Interviewer: A tyrosine flanked by a lysine and an arginine marks a loop of our target, bacterial thiamine-phosphate pyrophosphorylase. A two-helix minibinder is modelled against it.

Target: MNALPPLVYPVIHHLDAPTTFSEIQVARTCGADGVFLISHDGADLELVDVARTAIRENAGFPIGLNLLSMGCVRAAMMALEAGSDMLWADDMGVDSQGLTAAGQEMATIARDHPHLQLFASVAFKYRPHEPNPVGAAAHARAAGFIPTTSGDATGHAPDPQKIFAMGEGGALAIASGMTPENVATYAPALTHILVATGVSRTEHHIDPAKLTALIGKLKQGSAV

Starting binder: LTDEDLAGYEPREVAYLRAKARVDEAFLAMEASGLAGDWEQWRRDTRANRRAFKEYMKVSGHDI

A model of the two together, with the target as the first chain:
Amino acid sequence: MNALPPLVYPVIHHLDAPTTFSEIQVARTCGADGVFLISHDGADLELVDVARTAIRENAGFPIGLNLLSMGCVRAAMMALEAGSDMLWADDMGVDSQGLTAAGQEMATIARDHPHLQLFASVAFKYRPHEPNPVGAAAHARAAGFIPTTSGDATGHAPDPQKIFAMGEGGALAIASGMTPENVATYAPALTHILVATGVSRTEHHIDPAKLTALIGKLKQGSAV
Amino acid sequence: LTDEDLAGYEPREVAYLRAKARVDEAFLAMEASGLAGDWEQWRRDTRANRRAFKEYMKVSGHDI
Repeated sequence: MNALPPLVYPVIHHLDAPTTFSEIQVARTCGADGVFLISHDGADLELVDVARTAIRENAGFPIGLNLLSMGCVRAAMMALEAGSDMLWADDMGVDSQGLTAAGQEMATIARDHPHLQLFASVAFKYRPHEPNPVGAAAHARAAGFIPTTSGDATGHAPDPQKIFAMGEGGALAIASGMTPENVATYAPALTHILVATGVSRTEHHIDPAKLTALIGKLKQGSAV
Repeated sequence: LTDEDLAGYEPREVAYLRAKARVDEAFLAMEASGLAGDWEQWRRDTRANRRAFKEYMKVSGHDI
């Protein structure tokens, strides 16, 4: 069980540069620990350019990327070039059976660039079934990644048994299903919370009241 | 991806694996035509990549 509250990373769905820059400031004002940027349109080269500017203009505030249109090794090269602090990939080449060839390359990148935090999706919804989520998380950590998981379906709270079991072995991030109402329940198992829908007012806009409430619940969770 | 590669997966998992393979393939095609300077082919490959990406988004759980 983790004694510190999890870091909170709102996931900003890129619409355009002015909007994305504005949403980063909303996240900062609410007290988020950093952000992830993602494009649901596959405009990842534009997103890297936006990230490069955002990173330069937000020194000391972690800015990460998920580059959905490309493989994880190329995404890591783009993240390094942009100066990004974090990369999240849907497939980082790790599961309960170990590492694929791409996963081995990513493990080398993790060793060579320890300042780039790598968030590897494991036991994630709508992916091929992962029969051993605990083992997949352990393999991700051994490779130098932060295991990142989800609940079983869009819009449903995660299974607490799964989340607490996966978190026993070390760092664990969650990337779906967190809201101000449920976050305190899962926080003891988590080191990172990647959150979008639970704190959004539109697809591209954070709801500052919801994000502030979620963060506030995590601070109060130390009293419970 | 072959039928043998997909044997034993549920239909939802098959949809994910196929969509991921198509995105990866379309990206490589777009990259190759761009490196070759074949800008008419590159435009076609870019549109194909964008179509494959939209299908991937539907099956990967990013449509919320």

Designer: Every structure and binding effect here is predicted by computation rather than measured.

Interviewer: Take the binder mutant R12W+H62V+I64N. R12, in helix 1, rests on target Y126. In the tail, H62 touches target L68 and hydrogen-bonds to H40 and D90, while I64 grazes target H40 and T197. What happens?

Designer: Predicted binding is weaker. No reliable pose emerges, so contacts cannot explain why. The starting binder remains our template, the design each mutant is built on and compared with.

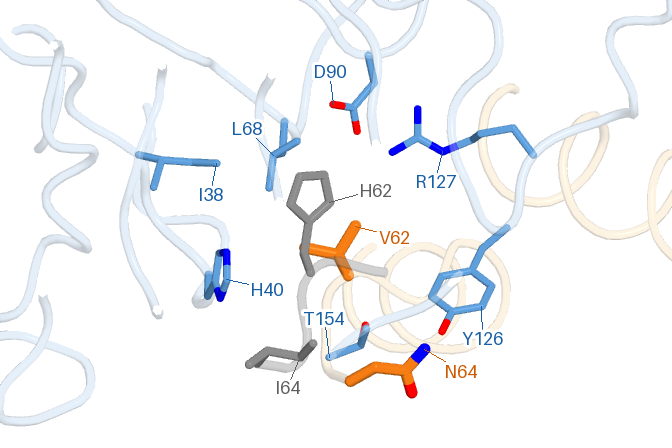
H62V+I64N near target H40, L68 and D90, with old side chains gray, new ones orange and target residues blue. Throughout, dashed lines are the polar contacts of just the one model drawn; the text goes by what most predictions agree on, which may be fewer bonds.

Interviewer: What about H62R alone, replacing that histidine beside target H40, L68 and D90?

Designer: Predicted binding is much stronger, and this becomes the template. The arginine forms a salt bridge with target D90 and lies against L68 and Y126. Binder D63 gains bonds to target K125 and Y126, and binder Y16 also meets Y126. A long, positive side chain probably suits the aspartate and helps seat the tail.

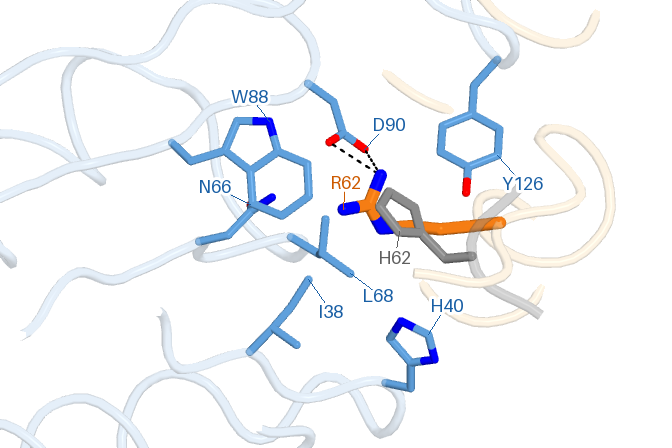
H62R with target L68, D90 and Y126.

Interviewer: And Y9F+D24N+I64Q? Binder Y9 leans on target P128, and binder D24 hydrogen-bonds to the target's G71 backbone. Binder I64 now nestles among target W88, F124, Y126, A175 and S176.

Designer: The combination is computed to be unfavorable. Binder F9 keeps target P128 and binder N24 meets target M70, but Q64 finds no steady partner. Putting a polar amide in a largely hydrophobic pocket may contribute, though no substitution is isolated.

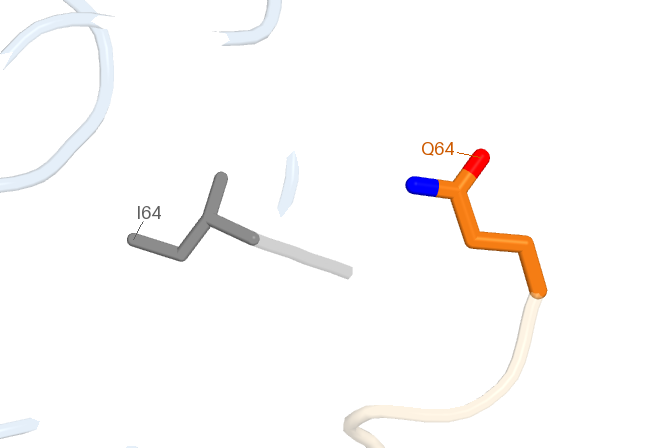
I64Q, with the old binder laid onto the new pose and no target residue close enough to draw.

Interviewer: In helix 2, N49 just brushes target S69. How does N49Y fare?

Designer: Predicted binding is about the same, so the template stays. The tyrosine contacts target G42 and S69 and hydrogen-bonds to the G42 backbone. Losses elsewhere, including binder Y56's bond to target D90, may offset that.

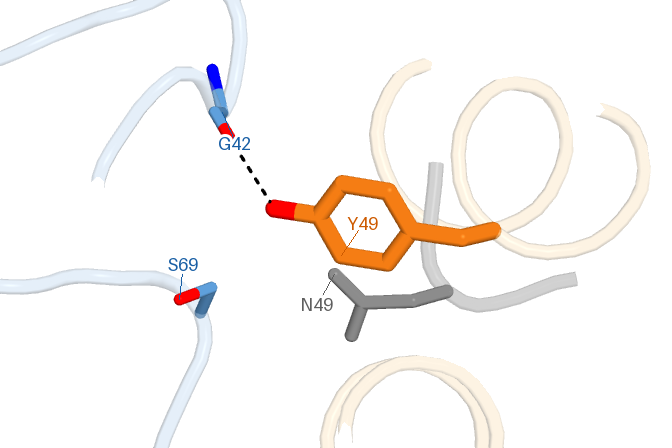
N49Y with target G42 and S69.

Interviewer: Consider K20E+D24Q+G34L in helix 1. K20 and D24 hydrogen-bond to the target backbone at M70 and G71 respectively, while binder G34 has no steady contact.

Designer: Predicted binding is stronger, and all three enter the template. E20 forms a salt bridge with target R127, despite lying near the target's negative D91, and binder Y16 gains a hydrogen bond to that arginine. Binder Q24 rests on target M70, and binder L34 skims target L45. Engaging R127 plausibly outweighs the repulsion, but this mutant cannot apportion credit.

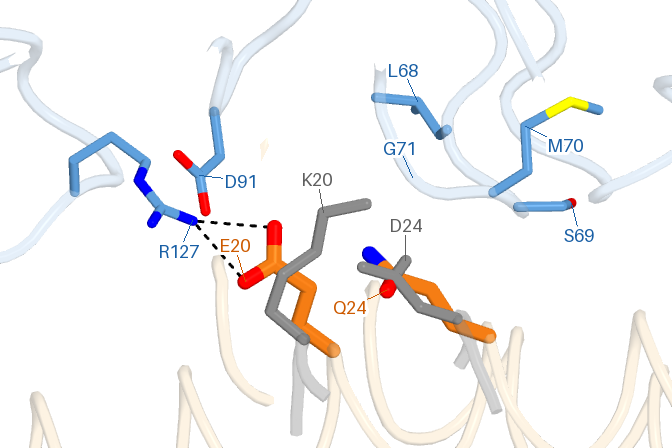
K20E+D24Q with target M70, G71, D91 and R127.

Interviewer: V14, in helix 1, makes no lasting target contact. What does V14S do?

Designer: It is computed to be essentially neutral and is not kept. Serine finds no partner either, consistent with a position outside the interface.

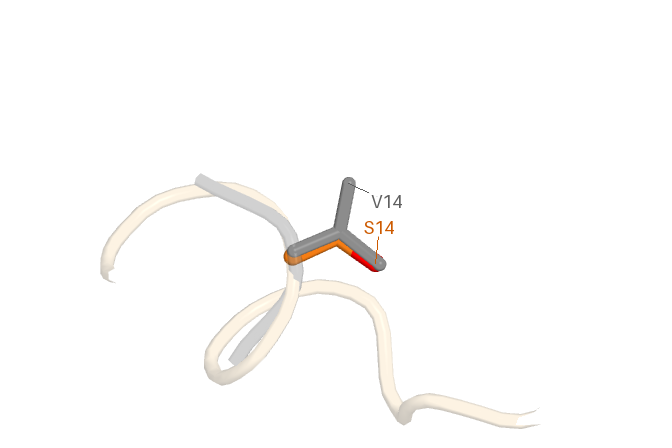
V14S, with no target residue close enough to draw.

Interviewer: And R12E? In this template, binder R12 has no steady contact.

Designer: Predicted binding is much weaker. E12 has none either, yet the tail loses bonds to target K125, Y126 and H13. Local contacts do not explain this, although reversing the charge might act indirectly.

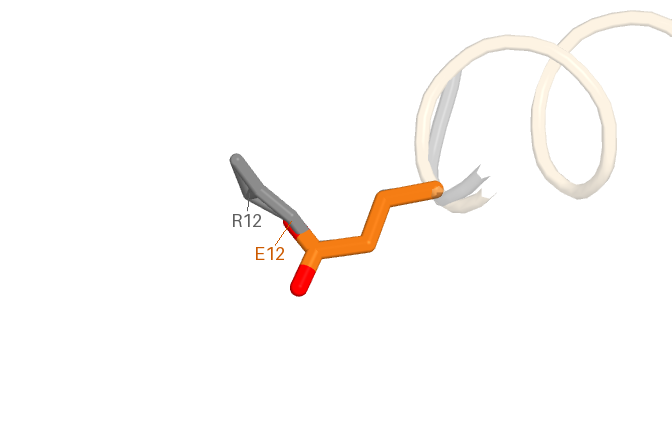
R12E, with no target residue within drawing range.

Interviewer: What of E31G+R62Y+I64Y? Binder E31 and R62 pair with target R74 and D90 respectively. Binder I64 sits among target V11, W88, Y126, A175 and A196.

Designer: That is computed to be strongly unfavorable. Both salt bridges disappear, although Y62 hydrogen-bonds to target D90. Binder Y64 leaves the pocket for target E203, and binder D63 loses its bonds to target Y126. Lost charge pairing and excess bulk could both contribute.

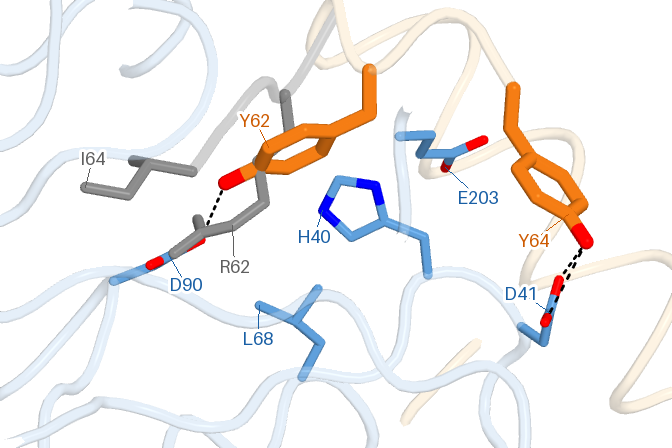
R62Y+I64Y with target H40, L68, D90 and E203, the old binder laid onto the new pose.

Interviewer: How about M57L+G61Q+R62H? M57, in helix 2, touches target H40. In the tail, G61 grazes target Y126 and R62 bridges to target D90.

Designer: Weaker binding is predicted. L57 keeps the H40 contact, and Q61 hydrogen-bonds to target T154. However, H62 offers D90 a hydrogen bond in place of the salt bridge, and binder D63 releases target K125 and Y126. This mirrors H62R, suggesting again that arginine organizes the tail.

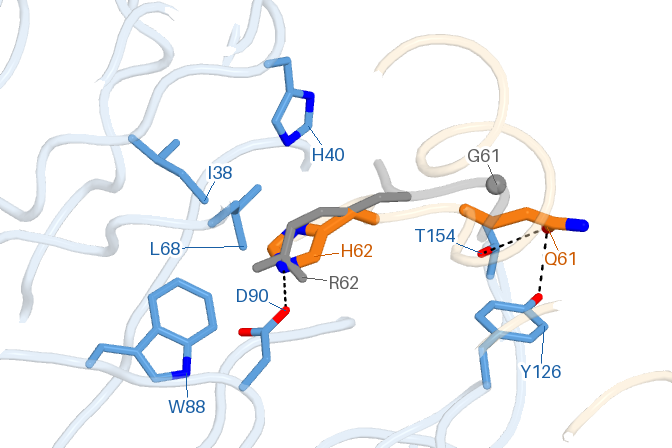
G61Q+R62H with target L68, W88, D90 and T154.

Interviewer: Take E13D+Q24H+F53E. Binder E13 touches target P128 and hydrogen-bonds to the H129 backbone. Binder Q24 meets target M70, and F53, in helix 2, covers target H40, D41, G42 and L68.

Designer: Predicted binding is far weaker, with no dependable pose to inspect. Replacing an aromatic ring with a negative charge beside target D41 is one plausible cause, but the other substitutions may matter too.

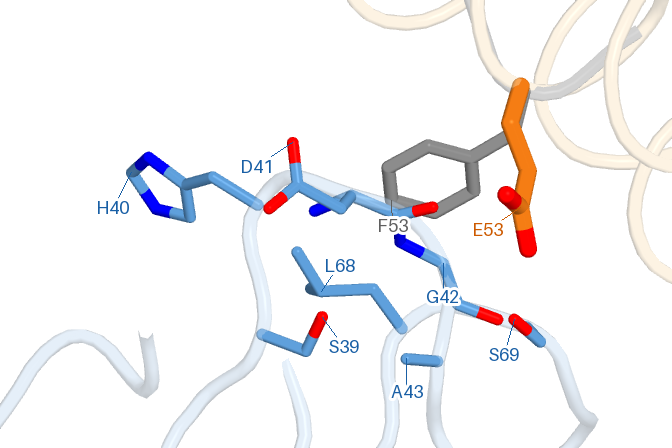
F53E with target H40, D41, G42 and L68, the mutant laid onto the earlier design's pose.

Interviewer: Binder L34 only skims target L45. What if L34G restores the glycine?

Designer: Predicted binding hardly changes, and the template keeps leucine. Glycine makes no steady contact, so the earlier gain probably comes from K20E, D24Q or both.

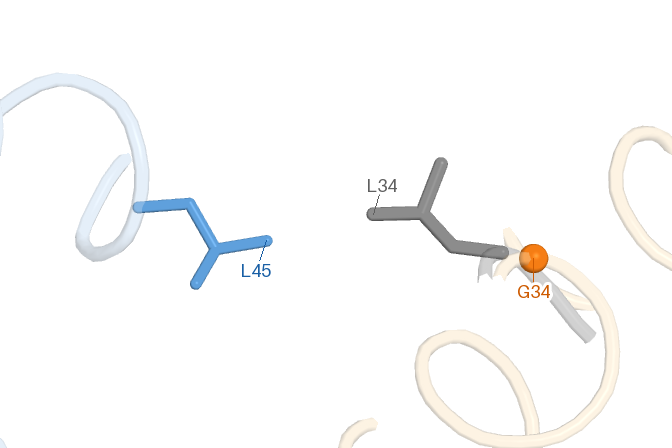
L34G with target L45.

Interviewer: And E20L, replacing the glutamate that pairs with target R127 near D91?

Designer: This substitution is computed to be unfavorable. Leucine merely brushes target L68, and both the salt bridge and binder Y16's hydrogen bond to R127 vanish. Those interactions appear worth the nearby like charge.

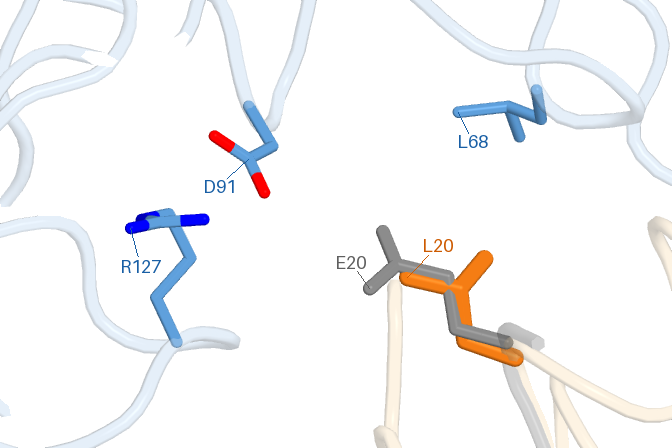
E20L with target L68, D91 and R127.

Interviewer: What about R62M+D63G+I64L? R62 and D63 pair with target D90 and K125 respectively, while I64 fills its pocket and bonds through its backbone to target H13, H40 and Y126.

Designer: Predicted binding comes out weaker. Both salt bridges go, leaving M62 against target L68 and G63 grazing target H40. Binder L64 loses the pocket contacts and bonds through its backbone to target T197. Hydrophobic character alone seems insufficient to hold the tail in place.

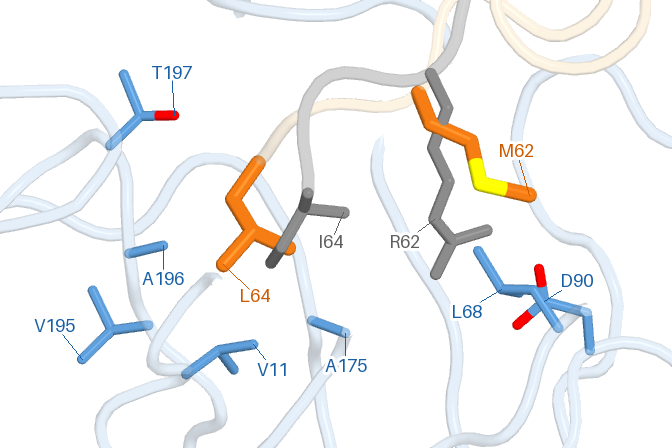
R62M+I64L with target L68, D90, A196 and T197.

Interviewer: And Y16D+E20D+E31D? Binder Y16 lies against target Y126 and R127, while binder E20 and E31 pair with target R127 and R74.

Designer: Together they are computed to be highly unfavorable. D31 retains its salt bridge, but D16 loses steady contact and D20 scarcely reaches target L68 and R127. Aspartate may be too short at those two positions, though their effects cannot be separated.

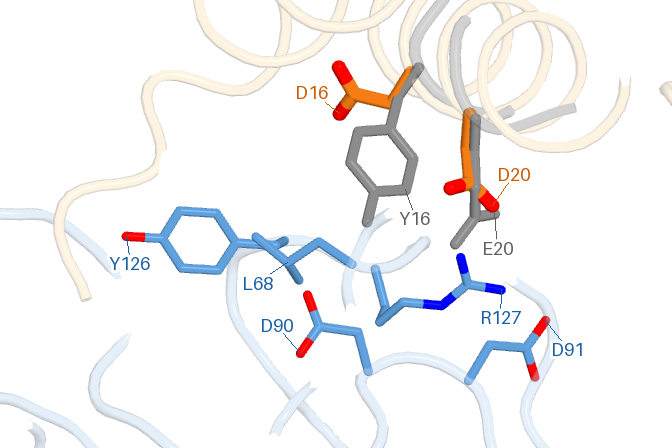
Y16D+E20D with target L68, D91, Y126 and R127.

Interviewer: What does E13Y do to the glutamate that meets target P128 and the H129 backbone?

Designer: It makes predicted binding weaker. Tyrosine lies against target R127 and P128 but lacks the H129 hydrogen bond, which the ring's contacts apparently cannot replace.

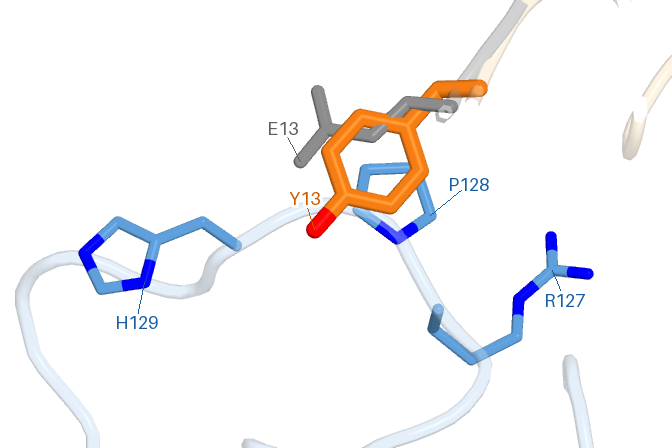
E13Y with target R127, P128 and H129.

Interviewer: Which design is best overall?

Designer: The template carrying K20E+D24Q+G34L+H62R. Its predicted binding is much stronger than the starting binder's, and its interface is modelled with confidence.

Final binder: LTDEDLAGYEPREVAYLRAEARVQEAFLAMEASLLAGDWEQWRRDTRANRRAFKEYMKVSGRDI

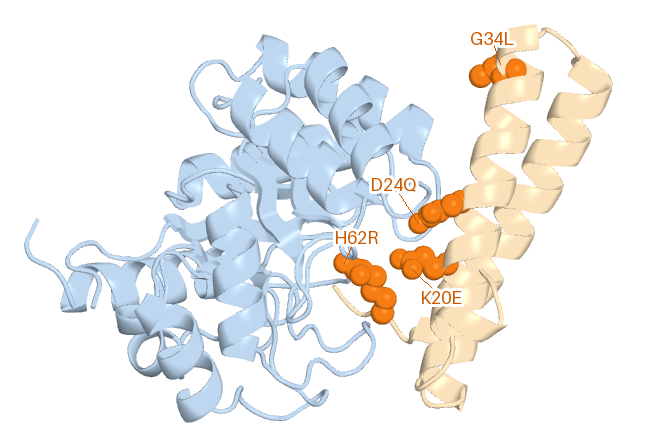
The whole final complex, with the target pale blue, the binder pale orange and side chains that differ from the start as orange spheres.

Interviewer: So what does this target want from a binder?

Designer: The predictions favor a tail with arginine at 62 for target D90, aspartate at 63 for target K125 and Y126, and isoleucine at 64 for the pocket around target W88. In helix 1, they favor glutamates at 13 and 20 and tyrosine at 16, engaging the target loop from Y126 to H129. The binder's aromatic F27 and F53 cover the surface around target M70 and L68, and its acidic E31 pairs with target R74. Single substitutions support the choices at 13, 20 and 62, while the others rest on contacts or combined substitutions.

Binder positions 14, 34 and 49 tolerate the changes tried. The predictions disfavor glutamate at 12, losing the hydrogen bond at 13 or the salt bridges at 20 and 62, and combinations that shorten 16 and 20, put an acid at 53, or make 64 polar or bulky.